Client: My target is a DUF985 domain-containing protein from Bdelloidea: MLTDLFPNKPQLAYNYLHSLDYTDDLHILVEGDSVDYYLFYDDGHVEHKILGHDYTAGEVPVITSPGTIASKALKLRHGKHGFAFIISVLTPEWSCDRCNIGAGQSFLDKYVGKEEWCTEEFLKELIGPNWKDNQIIHNQHAQ

The starting minibinder is: MDPFELAKLIMERTFGGDVDEIFESFDEHSSSEILSDGNYIQVVFNLKSKDIIIPLSVYIRIK

Structure prediction before any mutation:
Amino acid sequence: MLTDLFPNKPQLAYNYLHSLDYTDDLHILVEGDSVDYYLFYDDGHVEHKILGHDYTAGEVPVITSPGTIASKALKLRHGKHGFAFIISVLTPEWSCDRCNIGAGQSFLDKYVGKEEWCTEEFLKELIGPNWKDNQIIHNQHAQ
Amino acid sequence: MDPFELAKLIMERTFGGDVDEIFESFDEHSSSEILSDGNYIQVVFNLKSKDIIIPLSVYIRIK
């Protein structure tokens, strides 16, 4: 997503934990396998939602991520399709200056234990390669 | 197959036609590898019309 406005920039993997300042993000599954979404809110609550079309299994076809106050990570599930086609609707429009990639120890301190799935190991997995050793967040934009 | 060409075929099937003919800015695209252990690739296409940009993403399982 970040490189959509800047096609000559290196790609960053946005399935890992990130947030958008001011920009609300709506994701719609068009076709494919279900996707796990993990959302982390400034007020301290968390959500696990499944973007998918199996409504009897509690999957939802649309997931929103409010700007500024929410961070999210997503993981593609295994399934029969081998892909997921997702439309993103952004308001206001995308800007790389608004994207915050990754997190560090303060994120773990805040969210470990909030739900059963919020283990230190799993939260680190959601951050992936974007771990920030320095917990003072001065530059929240793509690097 | 090239992940970009695979994503384009998926989109063409979904929209029911040649996406280069349907969307004025479909050829503006980016791709990324979703990368920490190579599990899947994200391919992103920008649907542009005037001042509106709607990212279309295909996550393709490779592992």
């Amino acid at each position: 997503m970040l490189t959509d406005l800047f096609p000559n920039k290196p790609q960053l993997a946005y399935n890992y934990l990130h947030s958008l300042d001011y920009t609300d993000d709506l994701h719609i599954l068009v076709e494919g396998d279900s996707v796990d979404y993990y959302l982390f809110y400034d007020d301290g609550h968390v959500e696990h939602k499944i973007l998918g079309h199996d409504y009897t299994a509690g999957e939802v076809p649309v997931i929103t991520s409010p700007g500024t106050i929410a961070s999210k990570a997503l993981k593609l599930r295994h399934g029969k399709h081998g892909f997921a086609f997702i439309i993103s609707v952004l308001t206001p429009e995308w800007s790389c200056d608004r994207c915050n990639i990754g997190a560090g120890q303060s994120f773990l301190d805040k969210y470990v234990g909030k739900e059963e799935w919020c283990t230190e190991e799993f939260l680190k997995e959601l951050i992936g390669p974007n771990w920030k050793d320095n917990q003072i967040i001065h530059n929240q934009h793509a690097q | 197959m090239d992940p970009f060409e695979l994503a384009k075929l998926i989109m063409e099937r979904t929209f029911g036609g040649d996406v280069d003919e349907i969307f004025e800015s479909f050829d503006e695209h980016s791709s990324s590898e979703i990368l920490s252990d190579g599990n899947y690739i994200q391919v992103v296409f920008n649907l542009k019309s005037k001042d509106i940009i709607i990212p279309l993403s295909v996550y393709i399982r490779i592992k």

How does it sit?

Consultant: Every structure and binding verdict here is computed, not measured. The binder's third strand pairs with a target strand, backbone to backbone: binder P55, S57, Y59 and R61 meet target S88, I86, A84 and G82, respectively. Binder I10, M11, T14 and F15, in the first helix, gather around target F85, while binder R13 forms a salt bridge with target E31. The first two strands reach the area around target N15.

Client: Taking this as the parent, what is your verdict on M11→T with Y59→I: a help, a hindrance or neither?

Consultant: A large predicted hindrance, so the parent stays. Helix residue M11 rests on target F85, and third-strand Y59 on target L74 and I86. The mutant cannot be placed reliably. Both shorter side chains may cover less hydrophobic surface, but neither can be singled out.

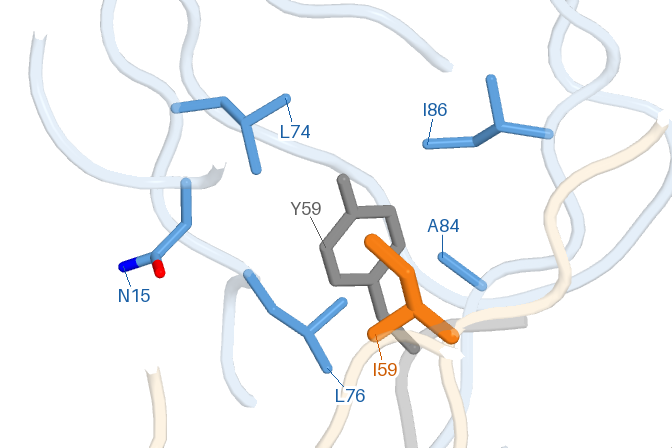
Y59→I laid onto the parent's pose, with the old side chain gray, the new one orange, and target residues including L74, A84 and I86 blue. These views use one predicted model apiece and draw its polar contacts as dashes; only those that persist from model to model count as bonds in the text.

Client: Does T14→A hurt binding?

Consultant: No, it is predicted to help greatly, and this becomes the parent. The helix gives up threonine's hydrogen bond to target E31, while alanine still touches target F85. The binder shifts, bringing its F15 against target I87 and its K48 into a salt bridge with target E93. A smaller side chain may let the helix settle better.

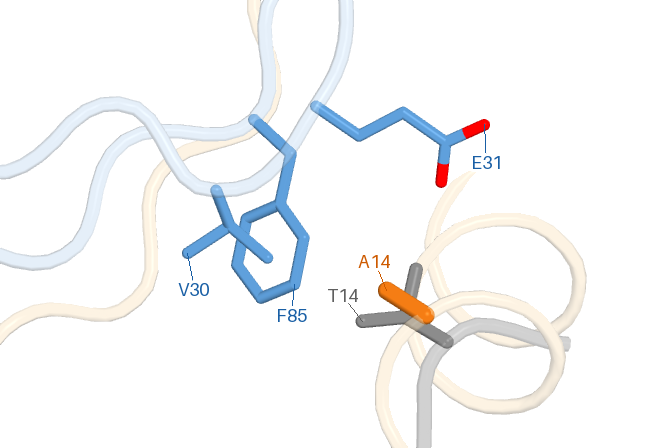
T14→A beside target V30, E31 and F85.

Client: Verdict on Y40→E?

Consultant: Neutral in the prediction, so tyrosine stays. On the second strand, it lies against target N15 and L76 and hydrogen-bonds to the L76 backbone. Glutamate only grazes them, which suggests those contacts contribute little net benefit in this parent.

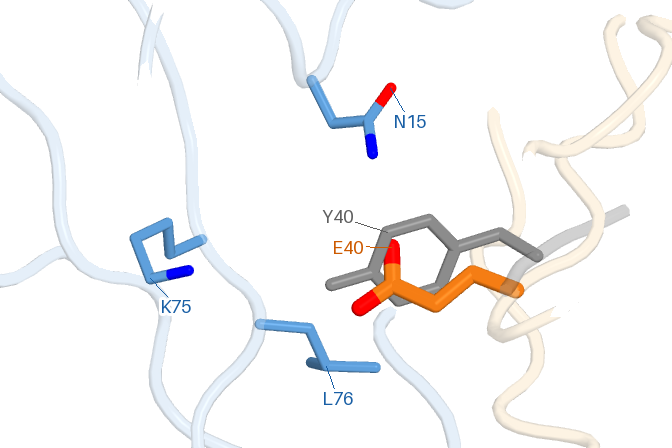
Y40→E near target N15, K75 and L76.

Client: Does the Q42→L mutant show enhanced affinity over the parent?

Consultant: Yes, predicted affinity is enhanced, and the change carries forward. This second-strand position loses a hydrogen bond to the backbone of target Y14 but stays against that residue, and binder S36 gains a bond to target N15. A nonpolar side chain plausibly suits the aromatic neighbor better.

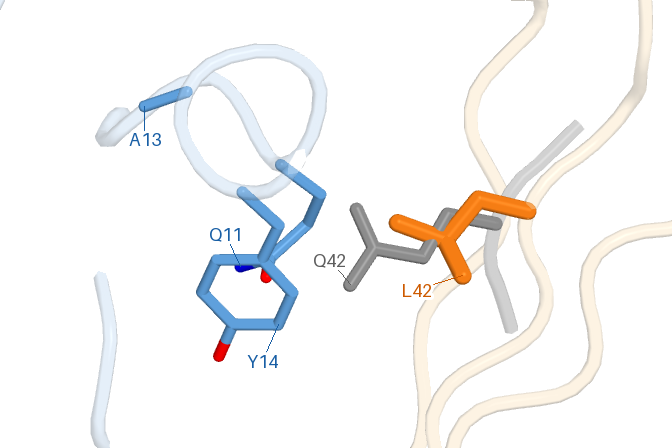
Q42→L with target Q11, A13 and Y14.

Client: Would S49→E be worth keeping?

Consultant: No, modeled binding declines. Neither residue at this second-strand position holds a target contact. Elsewhere, target N15 trades hydrogen bonds with binder S36 and Y40 for one with binder D37, but the contacts give no clear cause.

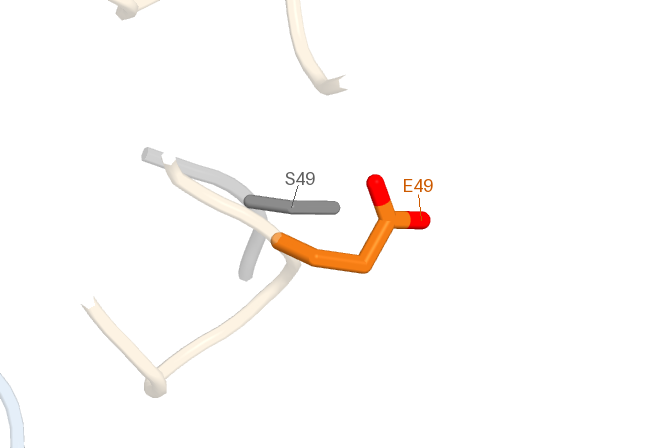
S49→E, with no target residue close enough to draw.

Client: Are V44→I, K48→A and D51→F together a help, a hindrance or neither?

Consultant: A major hindrance by prediction, and they are dropped. In the parent, second-strand V44 touches target Y14, while K48 and loop residue D51 hold target E93 through a salt bridge and a backbone bond. The mutant has no dependable placement. Alanine cannot form that bridge, though any of the changes could be responsible.

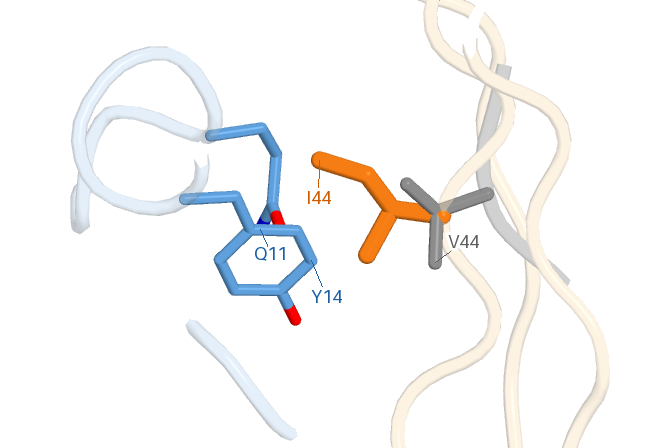
V44→I laid onto the parent's pose, near target Q11 and Y14.

Client: Does combining R13→D, A14→V and E28→D hurt binding?

Consultant: Yes, predicted binding suffers badly, so the parent stands. In the helix, aspartate removes the salt bridge to target E31, and valine reaches target E31 and F83 as well as F85. Loop position 28 makes no lasting contact either way. The binder shifts, possibly from crowding or the charge reversal.

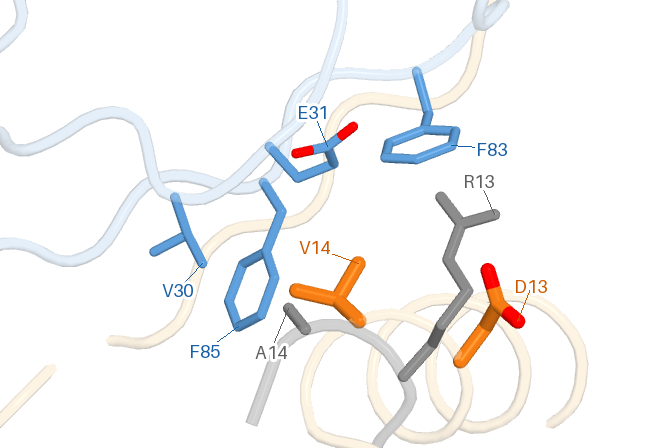
A14→V and R13→D beside target V30, E31, F83 and F85.

Client: Verdict on I34→V with D51→A?

Consultant: Strongly detrimental, as computed, and neither is kept. First-strand I34 touches target L12, whereas the shorter valine does not. Loop position 51 keeps its backbone bond to target E93, but binder S36 and Y40 let go of target N15. That flank of the interface may be loosening.

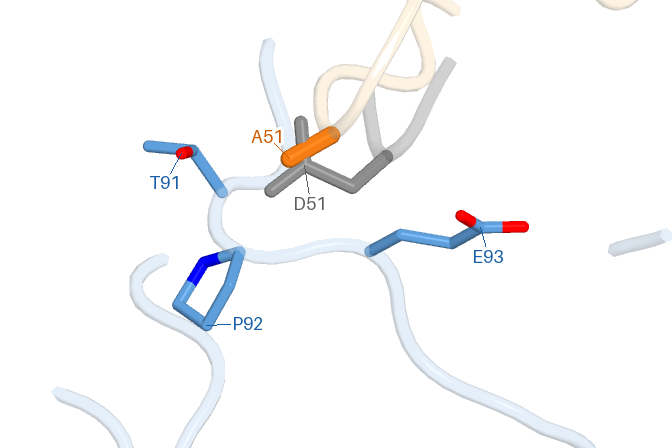
D51→A alongside target T91, P92 and E93.

Client: Do E12→D, L35→Y and P55→F enhance affinity over the parent?

Consultant: Yes, modeled affinity rises, making this the new parent. On the first strand, tyrosine reaches target F6 and L12, where leucine had no stable partner. Third-strand F55 keeps proline's contacts with target S88 and L90, and helix position 12 stays unengaged. The binder shifts, gaining contacts between its D51 and the target's T91–E93 stretch but losing the bridge to target E31. Added aromatic surface may help, though the credit cannot be divided.

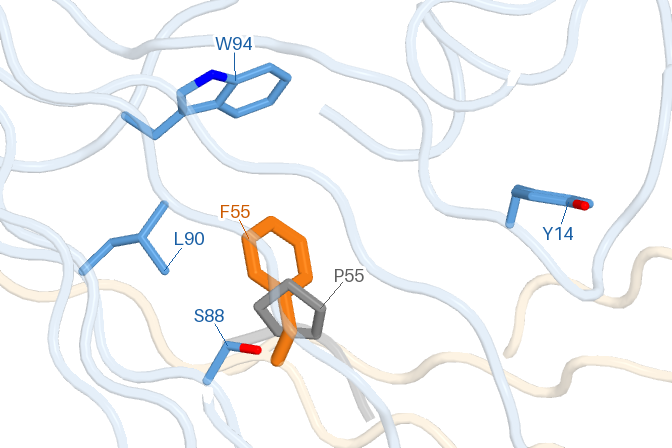
P55→F among target Y14, S88, L90 and W94.

Client: Would I41→S be worth adopting?

Consultant: Not especially; predicted binding barely changes, and isoleucine stays. It has no persistent target contact from the second strand, and serine merely brushes target L12. Binder R13 regains its bridge to target E31 without evident benefit.

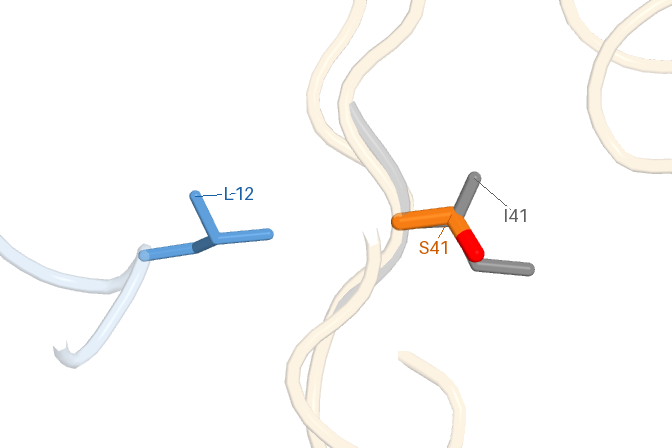
I41→S near target L12.

Client: How about Y35→F, F55→R and V58→T: help, hindrance or neither?

Consultant: A predicted hindrance, so they are left behind. Position 35 loses target F6 and L12. On the third strand, arginine keeps the backbone bond to target S88 but no longer nestles against it, and threonine only skims target F85, which valine covered. The binder shifts, and reduced nonpolar contact is a plausible cost.

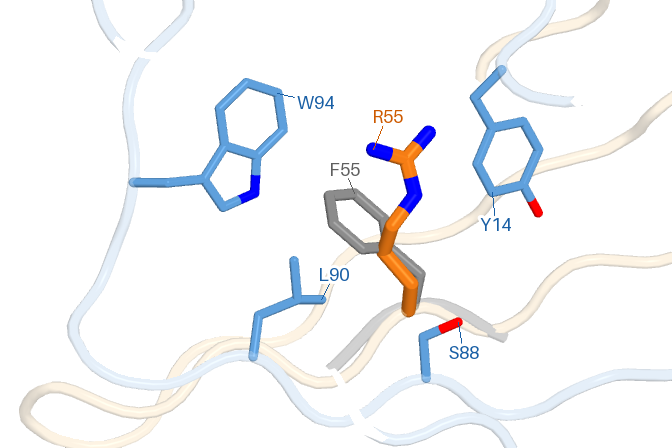
F55→R with target Y14, S88, L90 and W94.

Client: Does L42→Y hurt binding?

Consultant: Yes, it is expected to, and leucine remains. In this parent, leucine touches target F6 and L12. Tyrosine keeps L12 and hydrogen-bonds to target N15, but loses F6. As with glutamine earlier, a polar bond here seems worth less than leucine's fit.

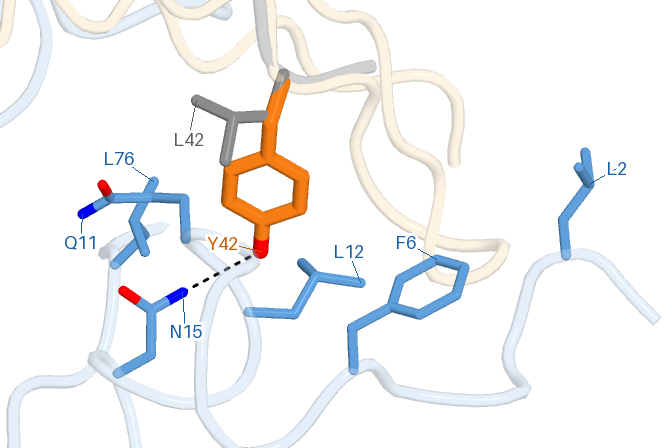
L42→Y amid target F6, L12 and N15.

Client: Verdict on F55→L, Y59→N and R61→E?

Consultant: Highly detrimental in the model, so these third-strand changes are discarded. Leucine preserves the contacts at 55 and adds target Y14, but asparagine loses target I86. Glutamate replaces arginine's salt bridge to target D33 with neighboring negative charges. Backbone pairing survives, so repulsion and lost side-chain contact are likely contributors.

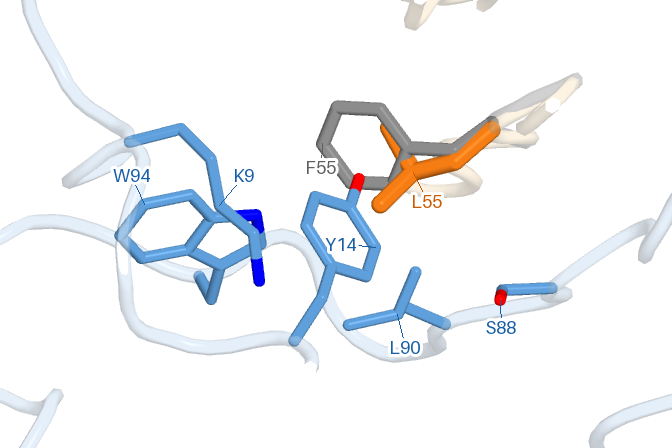
F55→L near target Y14, S88 and L90.

Client: Does Y59→F alone enhance affinity?

Consultant: No, predicted affinity is diminished, and the parent holds. Phenylalanine retains tyrosine's contacts with target L76, I86 and A84, and adds target Y14 and N15. The missing hydroxyl appears to matter, but the contacts do not show why.

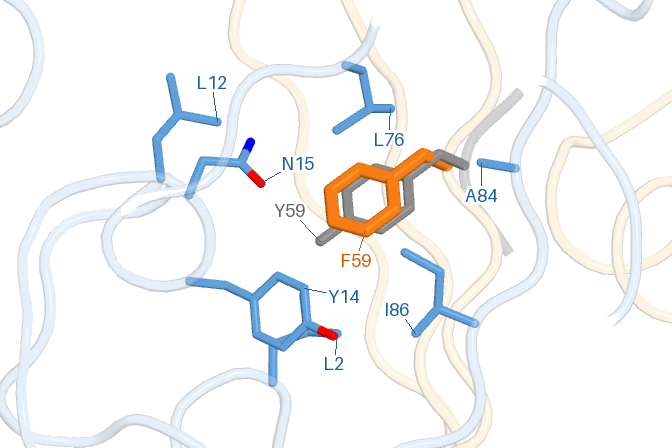
Y59→F with target Y14, N15, L76 and I86.

Client: Would I52→S with S57→Y be worth keeping?

Consultant: Not really; computed binding hardly moves, so neither third-strand change is adopted. Serine hydrogen-bonds to target T91, which isoleucine only grazed. Tyrosine keeps the backbone bond to target I86 and leans on target S88. Binder D51 loses some of its hold on the target's T91–E93 stretch, perhaps canceling those gains.

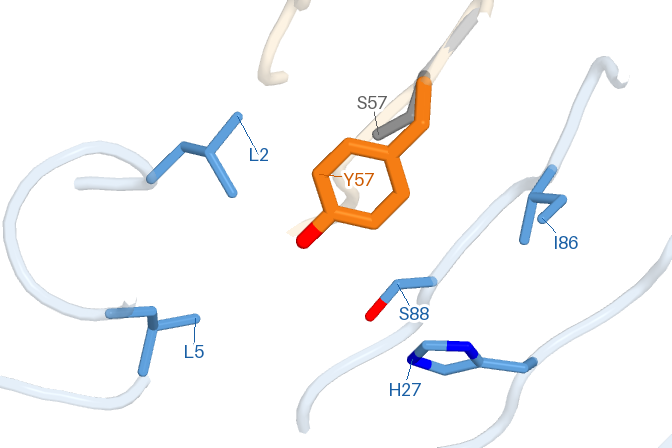
S57→Y beside target H27, I86 and S88.

Client: Are A14→F, D51→E and R61→W a help, a hindrance or neither?

Consultant: A severe predicted hindrance, and none carries forward. Phenylalanine adds target V30 to the helix's contact with target F85. Glutamate retains only the loop's backbone bond to target E93. Tryptophan still lies against target H78 and G82, but forfeits the bridge to D33 and hydrogen bonds to H78 and G79. Both extra bulk and lost polar contacts could contribute.

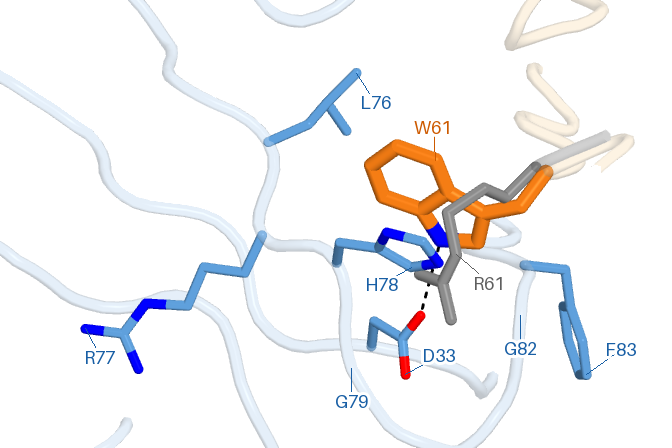
R61→W among target D33, H78, G79 and G82.

Client: Does S32→I with G38→E hurt binding?

Consultant: No, it helps in the prediction, and this mutant becomes the parent. Neither first-strand position 32 nor loop position 38 holds the target before or after. Binder R13 regains its bridge to target E31, while binder K48 loses its bridge to target E93. The contacts leave the gain unexplained.

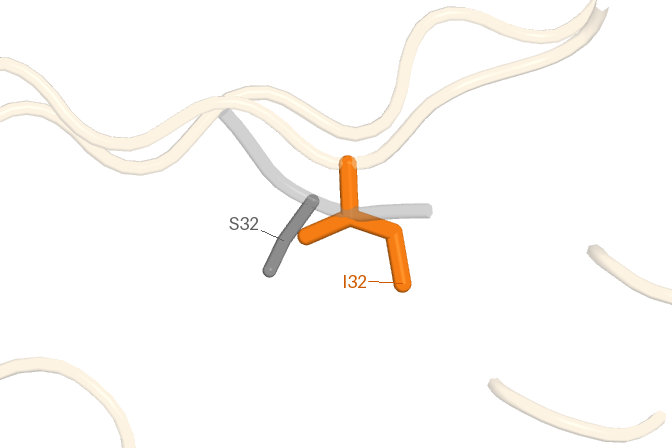
S32→I, with no target residue near enough to show.

Client: Verdict on Y59→F in this parent?

Consultant: Strongly detrimental to predicted binding, so tyrosine stays. The backbone bond to target A84 persists, but the ring leaves target L76 for Y14 and I86. Binder D37 and Y40 also lose contacts with target L12. Tyrosine may help position its neighbors, though its hydroxyl has no evident target partner.

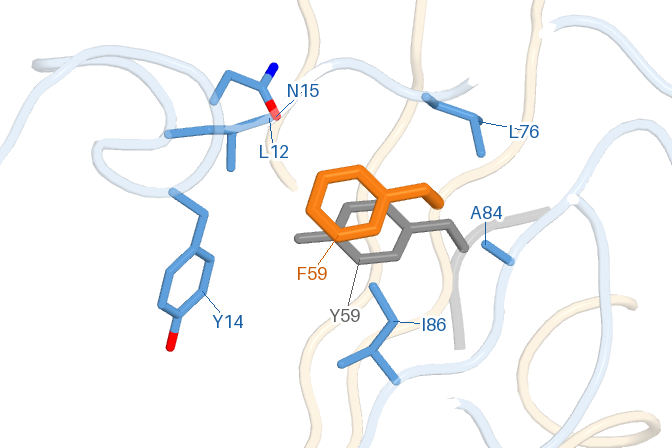
Y59→F near target L12, Y14, L76 and I86.

Client: Which design comes out best overall?

Consultant: The one carrying E12→D, T14→A, S32→I, L35→Y, G38→E, Q42→L and P55→F. It is predicted to bind far better than the start, with a confidently modeled interface: MDPFELAKLIMDRAFGGDVDEIFESFDEHSSIEIYSDENYILVVFNLKSKDIIIFLSVYIRIK

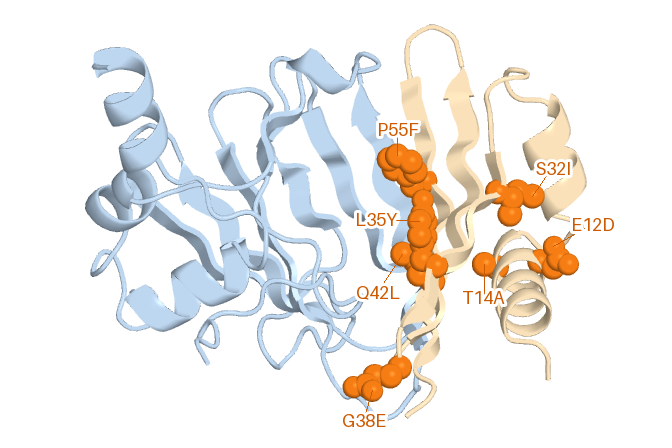
The final complex, with the target pale blue, the binder pale orange, and side chains that differ from the start as orange spheres.

Client: What does this target want from a binder?

Consultant: The predictions favor backbone pairing from binder positions 51 to 61 along the target's G82–E93 stretch, with nonpolar side chains covering target F85, I87 and L90. Single changes give the clearest lessons: small alanine at binder position 14 against target F85, hydrophobic leucine at 42 by target L12, and tyrosine rather than phenylalanine at 59 by target L76.

Combined changes more tentatively favor binder Y35 toward target L12, binder F55 over target L90, binder D51 beside the target's T91–E93 stretch, and positive binder R61 facing target D33. The bridge from binder R13 to target E31 appears dispensable.

The predictions argue against larger residues at binder position 14, negative charge facing target E31 or D33, and trading nonpolar coverage at 58 and 59 for small polar side chains, though much of that evidence comes from grouped changes. Extra contacts alone do not assure better predicted binding.